# A minibinder for a YwqK family antitoxin, mutation by mutation

The starting design is a 65-residue helical minibinder set against the strands and loops of its target, a YwqK family antitoxin from a Streptomyces toxin-antitoxin system. Every structure and binding outcome here is predicted, not measured.

Target sequence: MSSMRRVDADDPDVDIDMGNRMLYQDELFTGEVAEYQGEQIVCLDVYLDGVRNGLSQMWYPDGAQKLKGTVVNGSALGEFLEWHPNGVLKSRKFFDDDIYSLKEESVWDEQGNLVREWRREDG

Starting binder sequence: SLVNLGKIQRLQLRGTLERIHAERPELAGVTEEDARREFSAEFFERYRFDAQGYYRELVRVFASR

Folding the sequences together gives this model.
Amino acid sequence: MSSMRRVDADDPDVDIDMGNRMLYQDELFTGEVAEYQGEQIVCLDVYLDGVRNGLSQMWYPDGAQKLKGTVVNGSALGEFLEWHPNGVLKSRKFFDDDIYSLKEESVWDEQGNLVREWRREDG
Amino acid sequence: SLVNLGKIQRLQLRGTLERIHAERPELAGVTEEDARREFSAEFFERYRFDAQGYYRELVRVFASR
């Protein structure tokens, strides 16, 4: 049972102001914004007073998970995961809460082989 | 070639450029097409969750031109 309102990103009443805040019918929006390809949801984000705040998810058109992570006050925080269309993990990024910096990144190919890894040195 | 953007990405780019044009008049000539030509799809996906980094990187790249 959900009390959160969901709107389609293609709704003509959806807009974004100069401060990159989500508007619905010219008011700051709180709820979910969904993007679709046909009937398939391909993106879902949570907004609080026009700012992304909550779960962020993307899917491939066939319904497989593409991306998942958490956004707090407009910025990614913690772990962001992305998958290849075949379901194998494609990337893992870790965002800390200081100056909005990516702290760790790992990337894998479709065979599951690590092809890139990077970590920021803490200062 | 031009990166295809979804509606939310297009609106975010528009809003960010409007802010840049207001705050940095020397960059008023930078268009959405300029940004879509300059940056990859990965860039736009990466920065949809980092509005400060988005503004900063657009300014950094185009101010150096």

The binder meets the target in two regions. In its first helix, K7, I8 and L11 lie against the target's N-terminal segment, with I8 also reaching target M22, V33 and E35. Further along, binder R14, T16 and E18 meet target D15, N20 and M18, respectively. The second region comprises binder E45, in the third helix, and R48 and F49, in the following loop.

Mutations always refer to the binder. Each variant is made from the running best, initially the starting design, and its mutations carry forward only if it improves on that design.

## E45Q

Binder E45 forms a salt bridge with target K66 but also sits near the negative charge of target E82. In the prediction, E45Q renders the binder neither more nor less potent. Q45 gives up the salt bridge and hydrogen-bonds to E82, so losing an attraction may be offset by relieving a repulsion.

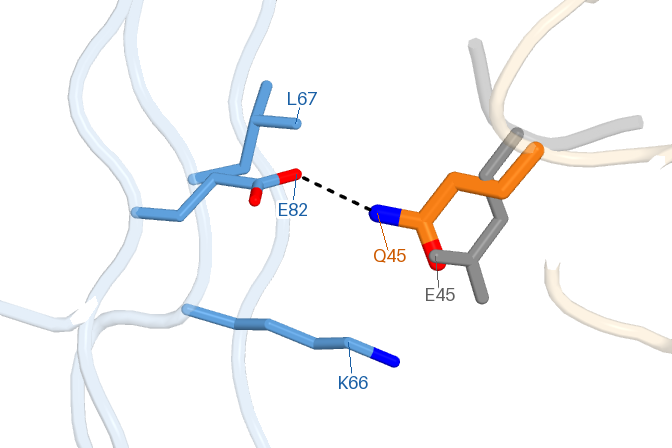
E45Q beside target K66, L67 and E82, with the old side chain gray, the new one orange and target residues blue. These views use one predicted model apiece and draw its polar contacts as dashes; a bond that most other predictions lack is treated as absent in the text.

## E18N and D50P

Binder E18 rests against target M18, while D50, in the loop, only grazes target G74. What the pair does is reduce predicted binding. The variant cannot be placed reliably on the target, so its contacts are unknown. Proline may constrain the loop unhelpfully, but shortening residue 18 could also be responsible.

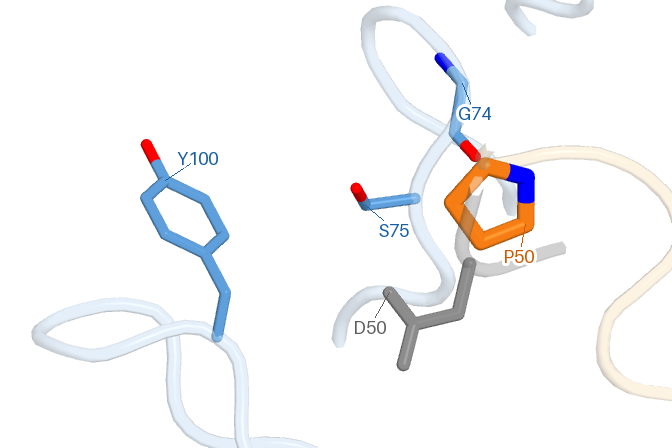
D50P with target G74, S75 and Y100.

## G6K, L11F and E45F

Binder G6 brushes target E35, L11 nestles against target V14, D15 and I16, and E45 pairs with target K66. This variant is modelled as a worse binder than the running best, and no dependable complex emerges. All three side chains grow, so crowding is plausible, though none can be singled out.

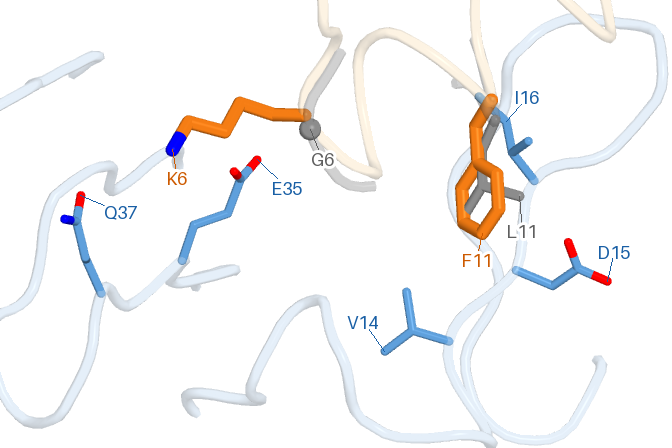
L11F and G6K with target V14, D15, I16, E35 and Q37.

## R46E

Binder R46, in the third helix, makes only glancing contact with target F95. Applied to this binder, R46E is predicted to be neutral. E46 just reaches target K93, and tolerance of a charge reversal suggests a peripheral position.

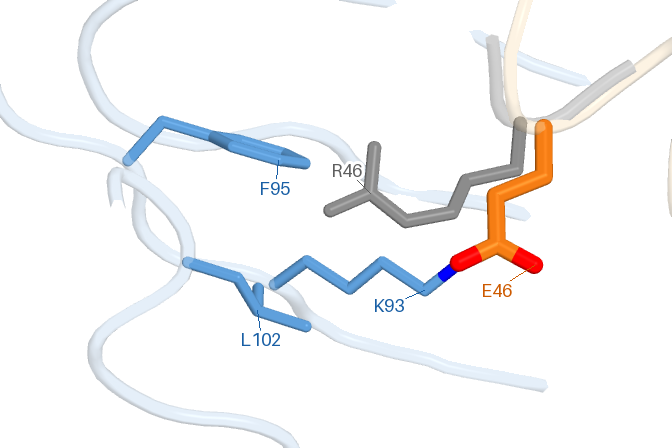
R46E near target K93, F95 and L102.

## K7H and Q52Y

Binder K7 leans on target A9 and hydrogen-bonds to the backbone of A9 and D11; binder Q52, in the fourth helix, has no lasting target contact. The combination is computed to be unfavorable for binding, with no clear placement. Histidine may be too short for lysine's hydrogen bonds, although an effect of Y52 cannot be excluded.

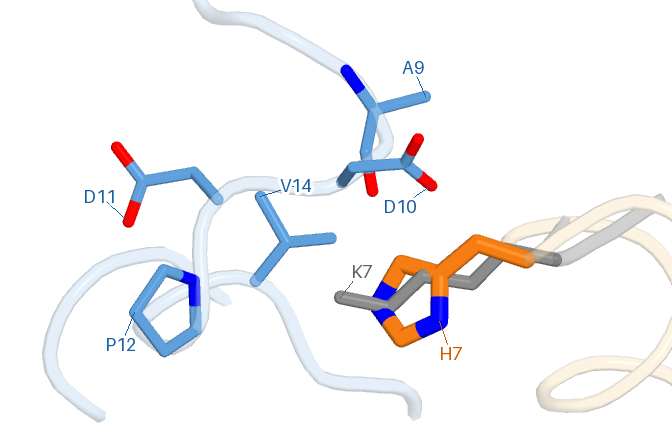
K7H with target A9, D10, D11, P12 and V14.

## F49D and D50N

Binder F49 sits among target R52, S56, L67, V71, A76 and F80, and shares a backbone hydrogen bond with A76. Its neighbor D50 skims target G74. These mutations render the binder less potent in the prediction, and its position becomes uncertain. A likely cost is stripping water from aspartate in a largely nonpolar patch, though D50N is not tested alone.

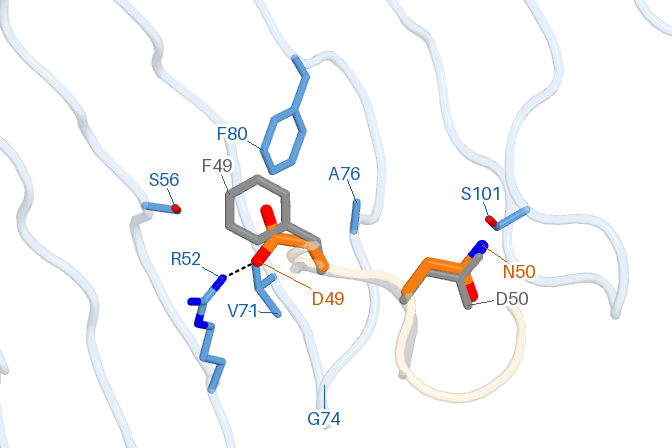
F49D and D50N with target R52, S56, V71, G74, A76 and F80.

## R48D

Binder R48 forms a salt bridge with target D45 and lies against target M58. Its backbone hydrogen-bonds to target R52, despite their like charges. What R48D does is reduce predicted binding, leaving no trustworthy arrangement to inspect. This single mutation shows that the position matters, probably because aspartate lacks arginine's reach and would repel D45.

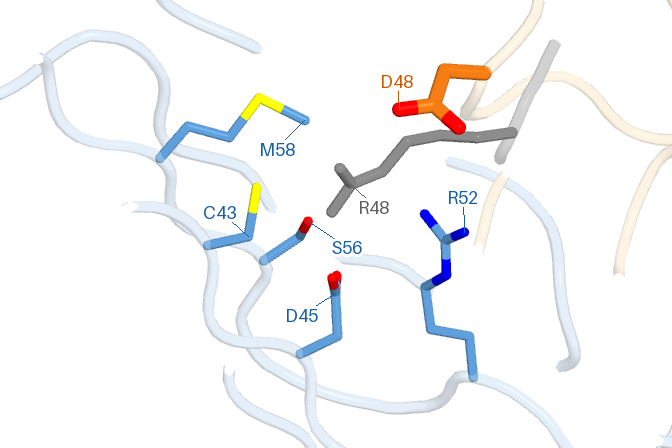
R48D with target C43, D45, R52, S56 and M58.

## R14F, E18M and R48L

Binder R14 and R48 form salt bridges with target D15 and D45, respectively, and E18 touches target M18. The variant is expected to be a worse binder than the running best. Its contacts are unresolved, but nonpolar replacements cannot preserve either salt bridge, which may explain the decline.

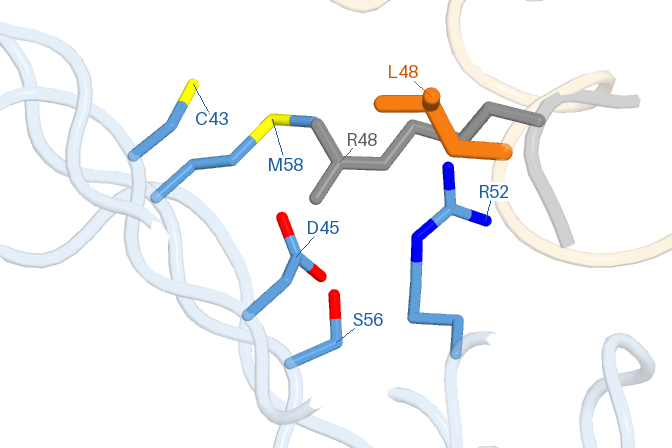
R48L among target C43, D45, R52, S56 and M58.

## I8V

Binder I8 fits against target A9, M22, V33 and E35. Trimming it to valine is predicted to be neutral for binding. V8 retains only the M22 contact, suggesting that isoleucine's extra reach contributes little here. The running best keeps I8.

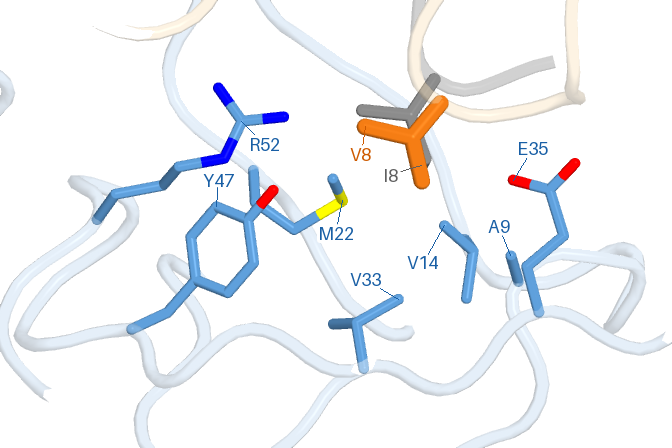
I8V with target A9, M22, V33 and E35.

## E45R and F49R

Binder E45 pairs with target K66, and F49 occupies the patch around target V71 and F80. Putting arginine at both positions is computed to be unfavorable, and the binder finds no well-defined seat. R45 might repel K66, while R49 would bring a charge into nonpolar surroundings.

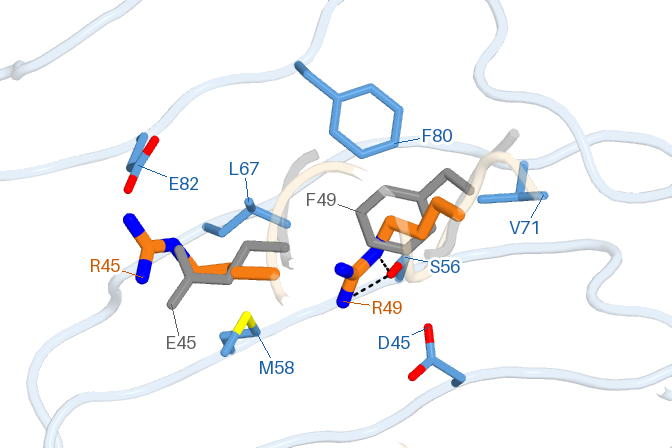
F49R and E45R with target M58, L67, V71, F80 and E82.

## A51P

Binder A51, at the beginning of the fourth helix, lightly touches target G74. A51P renders the binder more potent in the prediction, and this variant becomes the running best.

P51 presses against target G74 and S75. Elsewhere, binder K7 gains contact with target V14 and binder R48 adds a salt bridge to target E35, while binder E18 leaves target M18. Proline often suits the start of a helix, so it may both steady the backbone and supply a small nonpolar surface.

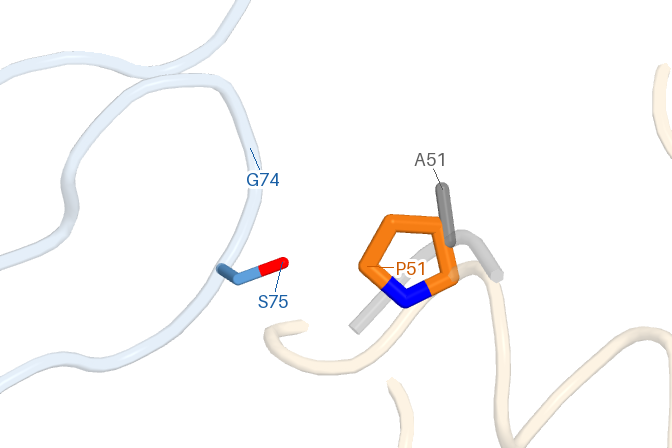
A51P beside target G74 and S75.

## R14P and R48L

Binder R14 pairs with target D15, and R48 now bridges to both target E35 and D45. What these mutations do is sharply reduce predicted binding. No reliable complex is obtained. Besides removing both positive charges, the pair puts proline within a helix, where it probably disrupts backbone hydrogen bonding.

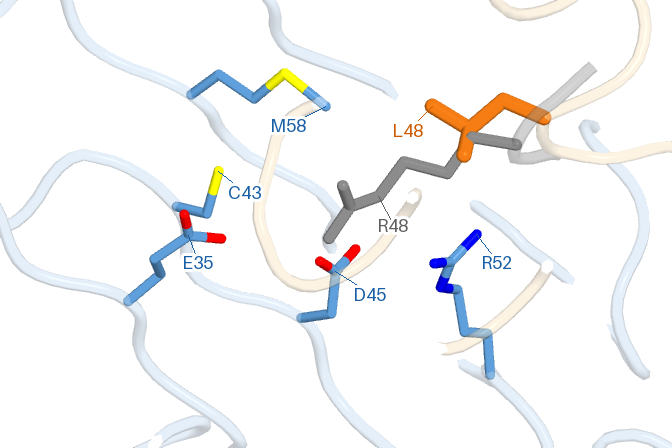
R48L with target E35, C43, D45, R52 and M58.

## F49N and P51S

Binder F49 covers the patch around target L67, V71 and F80, while P51 meets target G74 and S75. This variant is modelled as a far worse binder than the running best.

N49 still touches V71 and F80 and hydrogen-bonds to target R52 and S56; S51 hydrogen-bonds to G74 and S75. However, binder R48 loses target M58, and binder R46 approaches the like-charged target K93. The new hydrogen bonds apparently cannot repay the lost nonpolar contact, perhaps because they merely replace bonds to water.

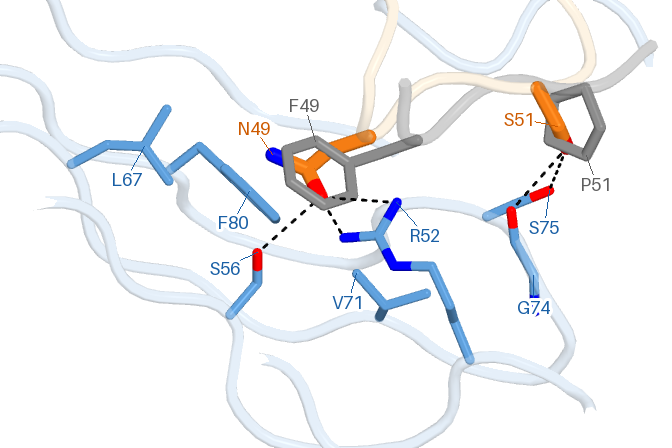
F49N and P51S with target R52, S56, V71, G74, S75 and F80.

## G15Y and E45K

Binder G15 scarcely reaches target N20, and E45 lies between target K66 and E82. Together, the mutations are predicted to be strongly detrimental.

Y15 contacts target I16, D17 and M18, and K45 forms a salt bridge with E82. Yet binder T16 loses its hydrogen bond to target N20, R48 its salt bridge to target E35, and F49 its backbone bond to target A76. Accommodating the new side chains may shift the binder, trading local gains for wider losses.

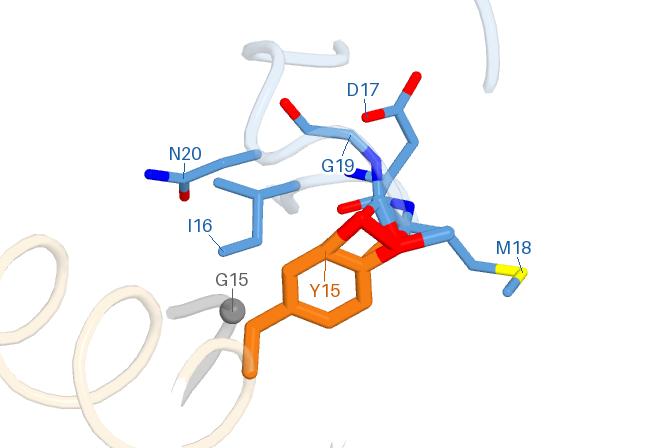
G15Y with target I16, D17, M18, G19 and N20.

## S1Q and G6S

Binder S1 has no persistent partner, and G6 grazes target E35. The pair is computed to be neutral and is not kept. Q1 remains unengaged, while S6 hydrogen-bonds to E35, apparently for little net benefit.

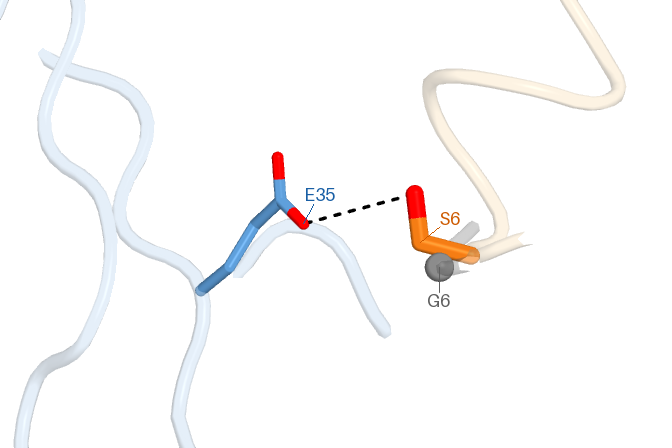
G6S beside target E35.

## L11D and F49E

Binder L11 rests on target D15 and I16, and F49 on the patch around target V71 and F80. These mutations render the binder far less potent in the prediction, with no credible placement. Both contact regions exchange a hydrophobic side chain for an acid that is probably costly to bury, and binder D11 may also repel target D15.

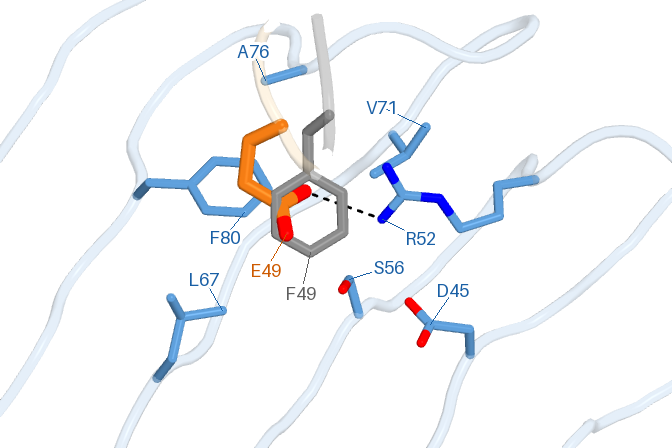
F49E with target R52, S56, L67, V71, A76 and F80.

## K7I, G15A and F49I

Binder K7 hydrogen-bonds to the backbone of target A9, D11 and V14, G15 brushes target N20, and F49 spreads across its nonpolar patch. What the trio does is boost predicted binding, so all three join A51P in the running best.

I7 lies against target A9, D10 and E35, and the backbones of binder I7 and I8 both hydrogen-bond to E35. A15 meets target I16, whereas I49 keeps only target F80. Binder E18 regains target M18, and R48 loses its bridge to E35 but bonds to target S56. Binder L11 and T16 lose target D15 and N20, respectively. A better-seated first helix may outweigh the reduced contact at position 49, but the individual contributions are unknown.

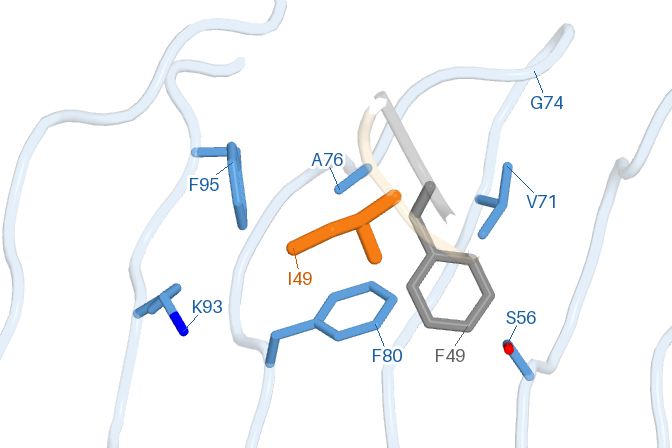
F49I with target S56, V71, A76 and F80.

## I7R, A15G and I49L

Binder I7 contacts target A9, D10 and E35, A15 touches target I16, and I49 touches target F80. The variant is expected to be a worse binder than the running best.

R7 makes the hydrogen bonds that lysine once made, the binder's backbone bonds to E35 disappear, and G15 has only faint contacts. Meanwhile, L49 reaches target R52, V71 and F80, and binder L11 regains target D15. The losses cluster in the first helix, suggesting that the cost lies there.

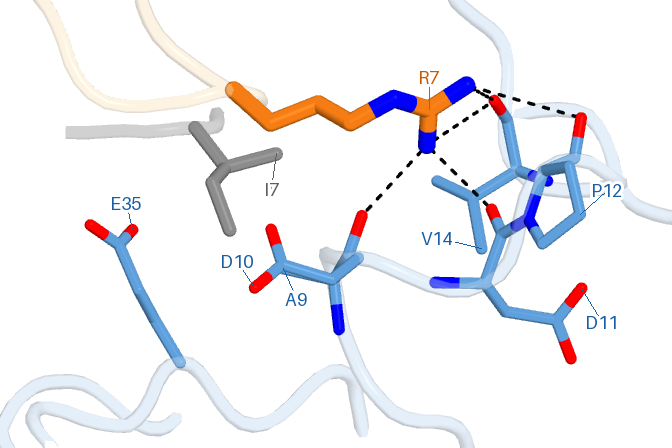
I7R with target A9, D10, D11, V14 and E35.

## A22V and I49L

Binder A22, in the first helix, has no regular target contact, and I49 rests on target F80 alone. This pair is predicted to be beneficial, and both mutations are kept. V22 just grazes target M18, while L49 spans target R52, V71 and F80. Leucine's broader fit, this time with I7 and A15 intact, is a plausible explanation, although V22 may contribute.

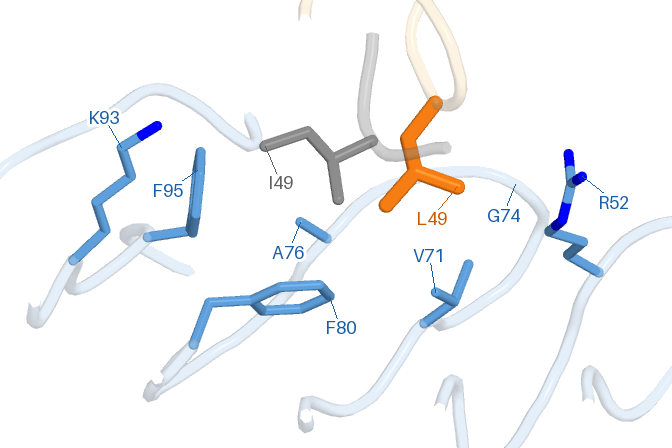
I49L with target R52, V71, A76 and F80.

## The resulting design

The best design overall carries K7I, G15A, A22V, F49L and A51P. It is predicted to bind far better than the start, with a confidently modelled interface in which binder P51 now lies against target N20.

Final binder sequence: SLVNLGIIQRLQLRATLERIHVERPELAGVTEEDARREFSAEFFERYRLDPQGYYRELVRVFASR

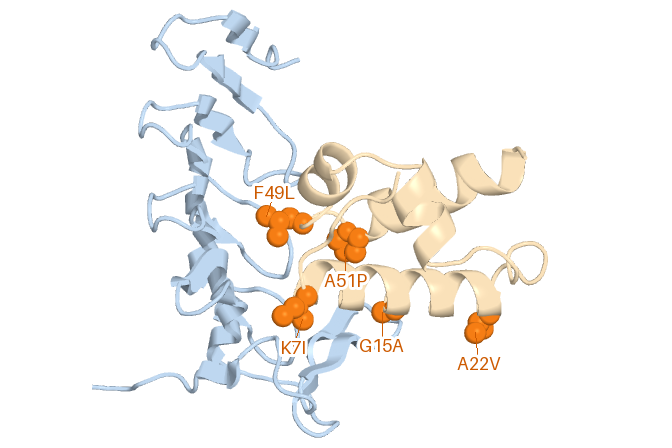
The whole final complex, with the target pale blue, the binder pale orange and side chains that differ from the start as orange spheres.

## What this target wants from a binder

Along the binder's first helix, the predictions favor aliphatic side chains: I7 and I8 against target A9, with their backbones bonded to target E35, and L11 and a small A15 against target I16. Binder R14 complements target D15.

In the second region, they favor arginine at binder position 48, facing target D45, a hydrophobic residue such as leucine at 49, against target V71 and F80, and proline at 51. Glutamine at 45 and glutamate at 46 are each tolerated in the starting design.

The predictions disfavor aspartate at 48. With less certainty, because these mutations come in combinations, they also argue against leucine at 48, polar or charged residues at 49, replacing L11 or R14, and a bulky residue at 15. Added hydrogen bonds or salt bridges are no guarantee of better predicted binding, especially when existing contacts are lost to make them.